# Mutating a minibinder against a HEAT repeat protein

A tryptophan sat in a helix of the target, its broad ring tucked against several side chains of a 69-residue, three-helix minibinder. The target was a HEAT repeat domain-containing protein from Terriglobia. All structures and binding outcomes here were computed, and none was measured.

Target sequence: MRYQAVVERSRAEVESLLQSSDEQQISNALLSAAYYDPDWKWVQEKCLAFSYHRASAVRWNAATCFGHLARIHRQLDLEIVLQRLEELRADPLVKSSVEDALDDIRFYMKFQ

Starting binder: SLPDMLRRKFERAMAMGSSPGGRYLKSVALRNIIGKAREGLRETTDPEDRRRLREVLREAEAALARVEQ

The two are predicted to dock like this:
Amino acid sequence: MRYQAVVERSRAEVESLLQSSDEQQISNALLSAAYYDPDWKWVQEKCLAFSYHRASAVRWNAATCFGHLARIHRQLDLEIVLQRLEELRADPLVKSSVEDALDDIRFYMKFQ
Amino acid sequence: SLPDMLRRKFERAMAMGSSPGGRYLKSVALRNIIGKAREGLRETTDPEDRRRLREVLREAEAALARVEQ
């Protein structure tokens, strides 16, 4: 089995893929942004916007990316992000990624 | 602890359904766990934590291989 790392993408590439009709392309672009874009505020705003997307896989990955921002940047607008995660928690299709993100936030930002 | 957190994430990932969409999300979750475990092994010195990280890493790699078969 070959480990495949999250692909590094420029901001322009991420912006282009976020306009795709392919939910996996959108999801992969969010992951690339969370891993590699230095501007956590910009990435946070994209993840917030896409947490409302019609495709549950996109919403799931947007929530996961809040955890990646916590891990990589140790920075989030916590009030806004925690409020959105609580709203998403009610959706059984995305609940697992919400719990994952909350674990990451608690662990990497030292909320325990 | 990091090993405890990754164990919880692994259990959540393994509970995900087997539809094509569920398989994709399971693979994303397992890759996230693998990455975090490898990062943790570069930074963690406690022998018990390292043993537990290696255990969950091995399990996640095996599960990912089955998902991608």

That tryptophan, W60, met binder residues M16, L25, V28 and A29. The binder's first helix lay along the target's acidic D100, D103 and D104 and aromatic F107 and Y108, while its third helix reached the target's N-terminus. Each mutant was compared with the parent sequence, meaning the best design up to that point.

## Y24->F

Our model estimated that Y24->F, in the binder's second helix, did not appreciably change binding. Tyrosine had rested against target Q24 and hydrogen-bonded to target N28. Phenylalanine, lacking the hydroxyl, lost that bond but touched target Q24 and S27, while binder V28 reached target L31. The added packing may have offset the loss. The parent sequence kept tyrosine.

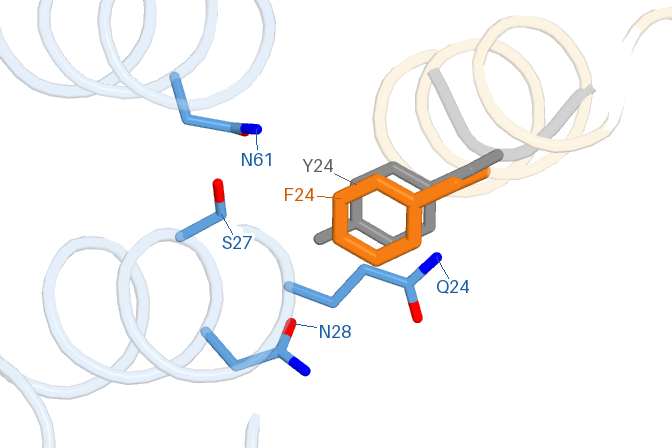
Y24->F, with the old side chain in gray, the new one in orange, and target Q24, S27, N28 and N61 in blue. Throughout, dashed lines are the polar contacts of just the one model drawn; some don't hold up in repeat predictions, and the text doesn't count them.

## M16->S

With M16->S in the loop after the binder's first helix, predicted binding appeared diminished. Methionine had leaned on target W60, whereas the short, polar serine found no lasting partner. Lost nonpolar contact may have contributed, though a loop substitution can also alter backbone flexibility. Methionine stayed.

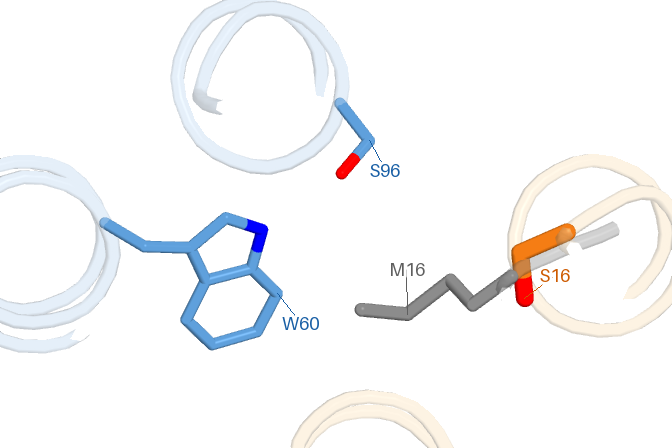
M16->S beside target W60 and S96.

## S1->E

As a variant of the parent sequence, S1->E was predicted to be about as effective a binder. At the binder's N-terminal tip, serine and glutamate both only grazed target F107, so the added charge apparently had little to act on. The mutation was not kept.

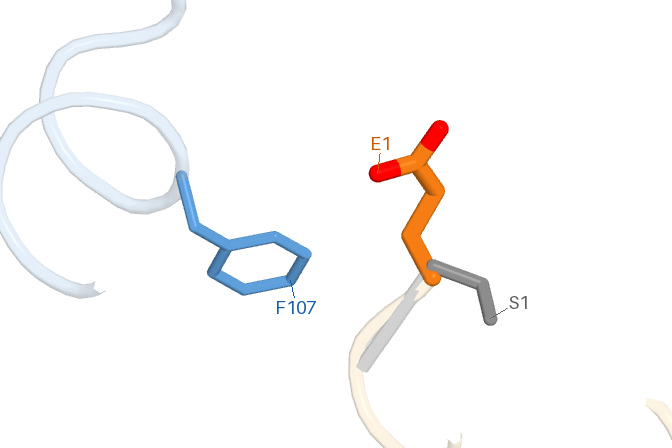
S1->E near target F107.

## A65->E

The computed binding verdict on A65->E, in the binder's third helix, was steady. Alanine had touched target M1, and glutamate made no consistent contact, suggesting that this small patch of packing mattered little. Alanine remained.

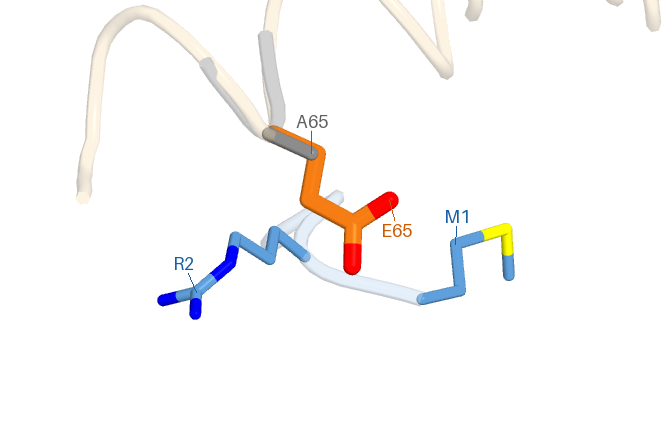
A65->E with target M1 and R2.

## R12->L

Taken on its own, R12->L in the binder's first helix appeared to strongly disfavor modelled binding. Arginine had stretched along target S96, E99 and D100, forming salt bridges to D100 and D103. Leucine is shorter and offers those acids no charge, and the mutant could not be placed reliably on the target. It was discarded.

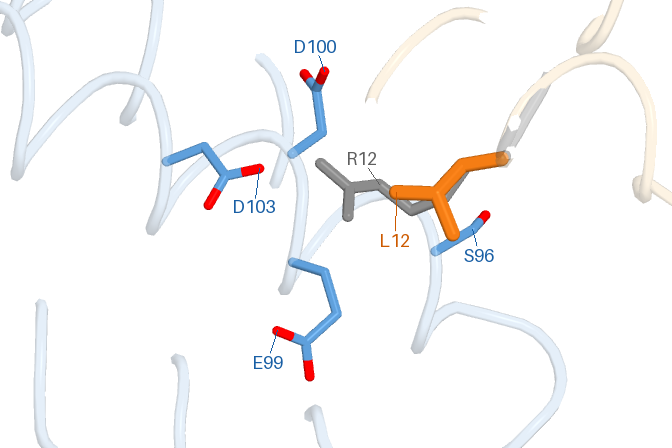
R12->L with target S96, E99, D100 and D103.

## K36->Y

The K36->Y mutant's engagement with the target likely intensified, according to the prediction. This second-helix lysine had formed a salt bridge with target D104 but also sat close to the positive target R71. Tyrosine hydrogen-bonded to D104 and settled against target H68, R71 and Y108, while binder N32 lost its packing with H68. Relief of charge repulsion was a plausible cause, although this mutant could not separate that from the ring's contacts. It became the parent sequence.

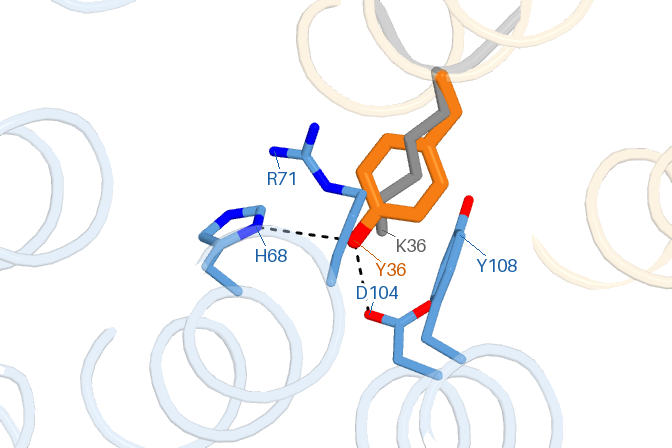
K36->Y among target H68, R71, D104 and Y108.

## M16->P

Our model estimated that M16->P left binding about the same. Like serine at this loop position, proline gave up the contact with target W60, so that loss alone could not explain serine's result. Binder P20 now met target L93, while binder R12 and Y36 slipped away from target S96 and Y108, respectively. A stiffer or repositioned loop may have compensated. The mutation was not adopted.

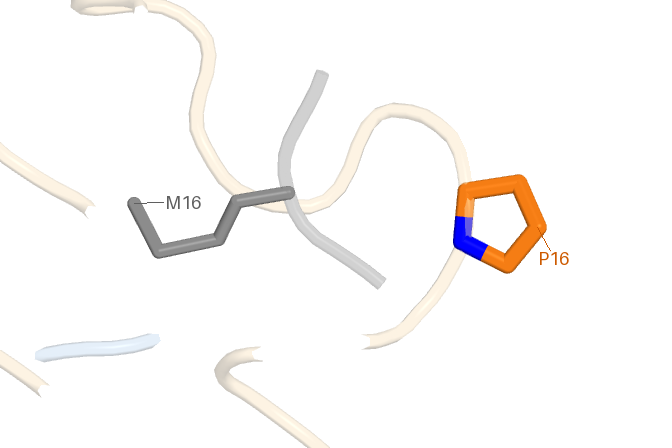
M16->P, with the old binder laid onto the new pose and no target residue close enough to draw.

## L25->D

In the presence of L25->D, in the binder's second helix, computed binding appeared greatly diminished. Leucine had nestled against target A57 and W60, and aspartate retained only W60. Binder M16 and A29 also came off that ring, and binder Y24 lost its hydrogen bond to target N28. The cost of burying a carboxylate probably unsettled this nonpolar cluster. Leucine stayed.

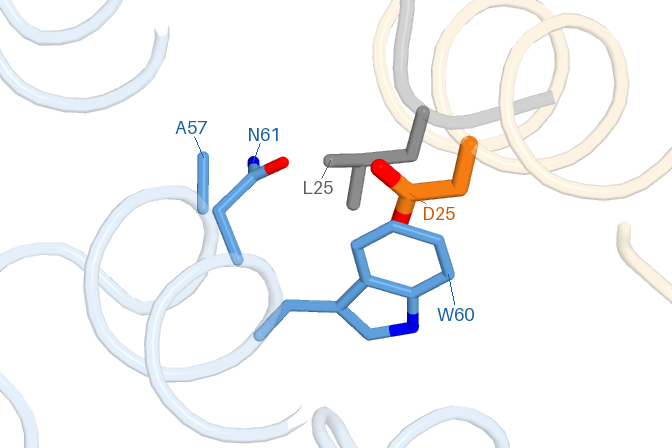
L25->D facing target A57, W60 and N61.

## R31->K

As a variant of the parent sequence, R31->K was expected to bind about equally well. The second-helix arginine had hydrogen-bonded to the backbone of target Q4. Lysine instead lay against target Y3 and made a backbone hydrogen bond with it, apparently trading one hold on the target's N-terminal loop for another. Arginine was retained.

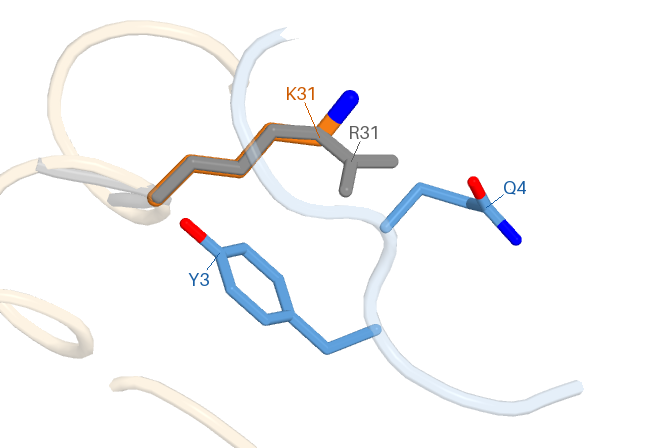
R31->K alongside target Y3 and Q4.

## N32->A

For N32->A, in the binder's second helix, the verdict was improved predicted binding. Asparagine had only brushed target Y35, T64 and H68, and alanine likewise skimmed Y35 and H68. Elsewhere, binder Y24 and S27 gained packing with target Y3, and binder V28 with target L31, although binder Y36 left target Y108.

Alanine favors helices, and removing a polar group with no clear partner may have let this one seat more snugly. The mutation joined K36->Y in the parent sequence.

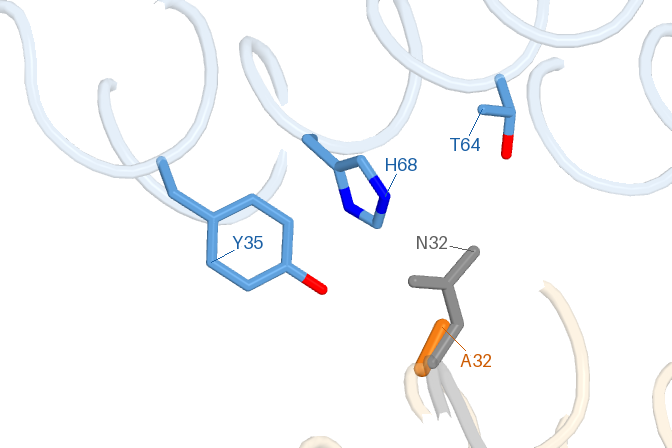
N32->A with target Y35, T64 and H68.

## E68->M

Taken on its own, E68->M at the end of the binder's third helix appeared binding-neutral in the model. Glutamate had formed a salt bridge with target R2 and hydrogen bonds to the backbone of target M1 and Y3. Methionine simply rested on R2 and Y3. Binder Y24 and S27 left target Y3, and binder R31 moved its hydrogen bond to target Q4. The contacts did not explain why these losses cost so little. Glutamate stayed.

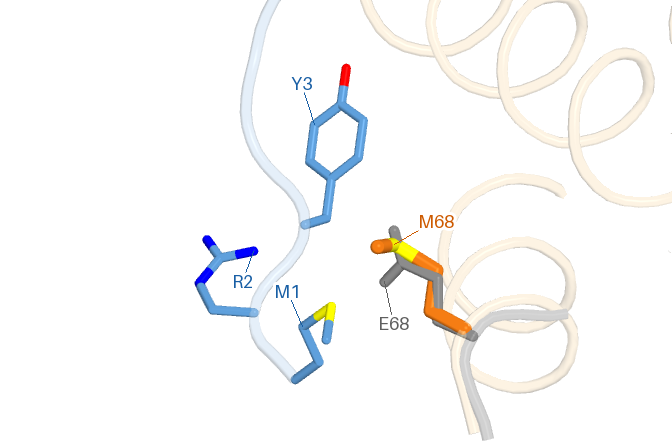
E68->M beside target M1, R2 and Y3.

## S27->D

The S27->D mutant's predicted engagement with the target likely remained steady. At this second-helix position, serine and aspartate both touched target Y3. Binder V67 lost contact with that ring and binder E68 lost its backbone hydrogen bond to target M1, again suggesting a forgiving region. The parent sequence was unchanged.

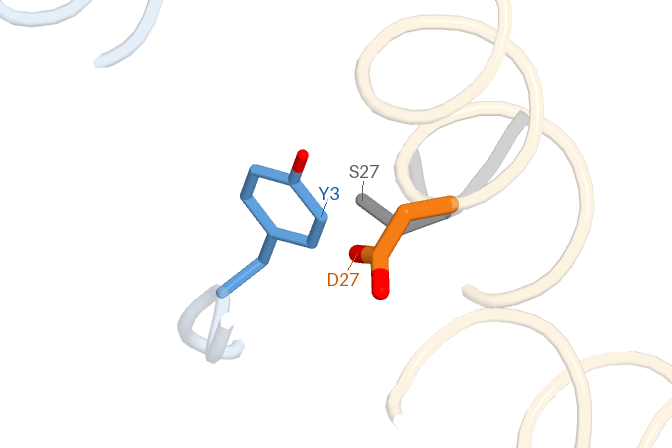
S27->D next to target Y3.

## A29->M

Our model estimated that A29->M, in the binder's second helix, sharply diminished binding. Methionine still touched target W60, as alanine had, but binder M16 lost that ring. Binder R12 and Y24 also parted from target S96 and S27, respectively. The larger side chain probably wedged the surfaces apart, outweighing a new salt bridge from binder K9 to target D100. Alanine was kept.

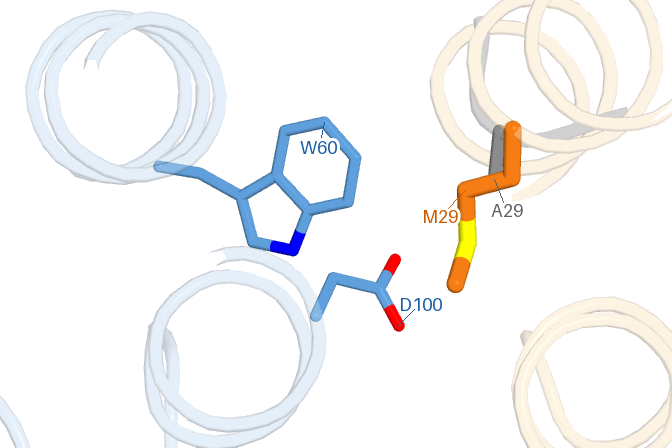
A29->M with target W60 and D100.

## K9->A

With K9->A in the binder's first helix, predicted binding appeared severely diminished. Lysine had hydrogen-bonded to the backbone of target D100 and paired with the charge of target D104. Alanine's methyl group could do neither, and no trustworthy bound arrangement emerged. Lysine, apparently an anchor, stayed in place.

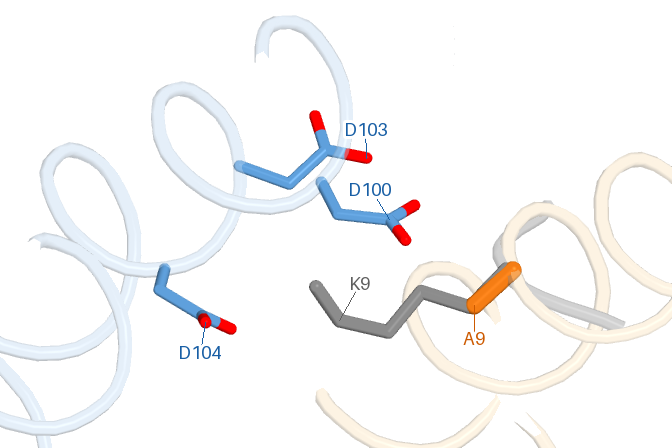
K9->A laid onto the earlier design's pose, with target D100, D103 and D104.

## Y36->A

As a variant of the parent sequence, Y36->A was modelled as a comparably effective binder. Tyrosine had hydrogen-bonded to target H68 and D104 and pressed against target R71, whereas alanine scarcely reached target R71 and Y108. Binder K9 traded its hydrogen bond to target D100 for packing, and binder E68 loosened from target M1 and R2.

Since the ring was dispensable here, the earlier gain from K36->Y probably came mostly from removing a positive charge beside target R71, although alanine was tested only with N32->A present. Tyrosine was carried forward.

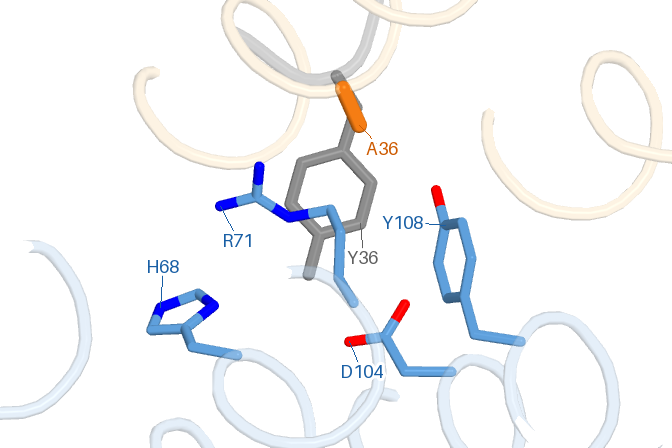
Y36->A among target H68, R71, D104 and Y108.

## V28->R

The predicted binding verdict on V28->R, in the binder's second helix, was steady. Arginine preserved valine's packing with target L31 and W60, perhaps using its hydrocarbon stem while keeping its charge exposed. Binder Y24 switched its hydrogen bond from target N28 to N61 and left target S27, and binder R12 left target S96. Valine remained.

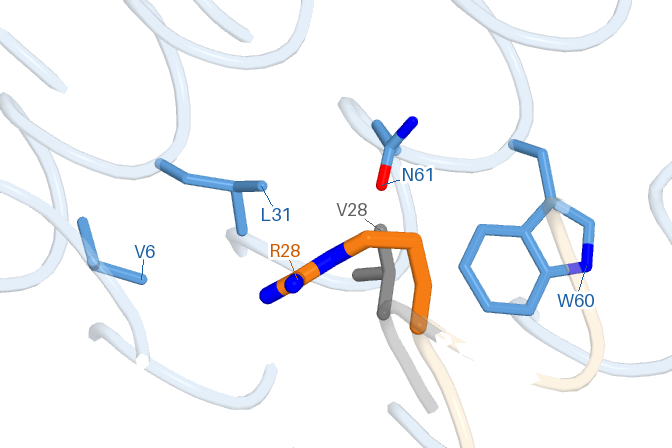
V28->R with target V6, L31, W60 and N61.

## K9->E

Taken on its own, K9->E appeared to heavily disfavor computed binding. The first-helix lysine had engaged target D104 and the backbone of target D100, but glutamate yielded no dependable complex. Repulsion from those acids was plausible, though alanine's similar result suggested that losing lysine was damaging enough. The mutant was dropped.

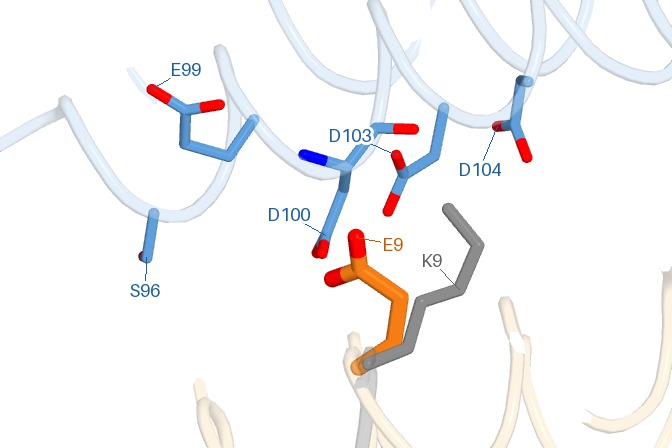
K9->E laid onto the earlier design's pose, with target S96, E99, D100, D103 and D104.

## R12->Y

The R12->Y mutant's engagement with the target likely faded drastically, by the model's estimate. The first-helix arginine had bridged target D100 and D103, and with tyrosine the binder's placement became uncertain. As with leucine, a neutral side chain apparently could not substitute for those salt bridges. Arginine stayed.

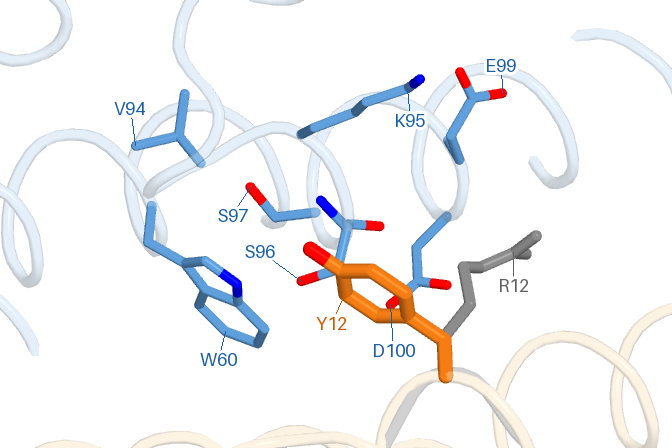
R12->Y laid onto the earlier design's pose, with target residues including W60, S96, E99 and D100.

## The final design

The best design carried K36->Y and N32->A, and its predicted binding was far better than that of the starting binder.

Final sequence: SLPDMLRRKFERAMAMGSSPGGRYLKSVALRAIIGYAREGLRETTDPEDRRRLREVLREAEAALARVEQ

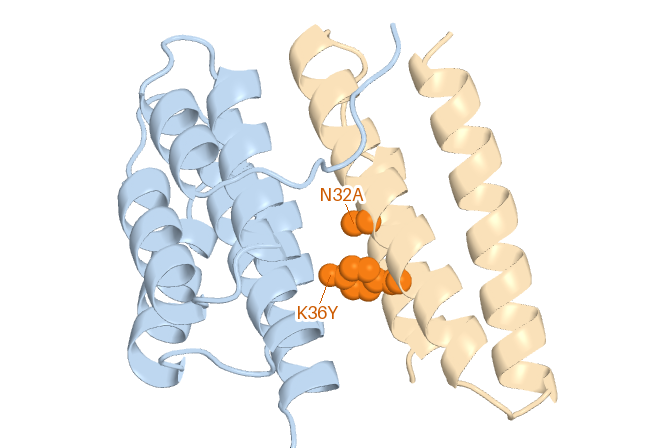
The final complex, with the target in pale blue, the binder in pale orange, and the side chains from K36->Y and N32->A as orange spheres.

## What this target wants from a binder

The predictions favored long, positive side chains at binder positions 9 and 12, facing target D100, D103 and D104. Every replacement tried for K9 or R12 was very costly. Nearby, binder R8 paired with target D103, and binder L2 and M5 covered target F107, but these were never mutated.

Around target W60, the predictions favored a close nonpolar fit, with leucine at binder position 25 and a small alanine at 29. Aspartate at the former and methionine's bulk at the latter were the changes to avoid. Binder position 28 accepted arginine, and position 16 tolerated proline but not serine.

Near target H68 and R71, they favored alanine over asparagine at binder position 32 and an uncharged residue at 36, while contacts with the target's N-terminal loop could be exchanged with little effect. Positive charge was thus expected to help where it faced the acidic patch, and was best avoided beside the target's own R71.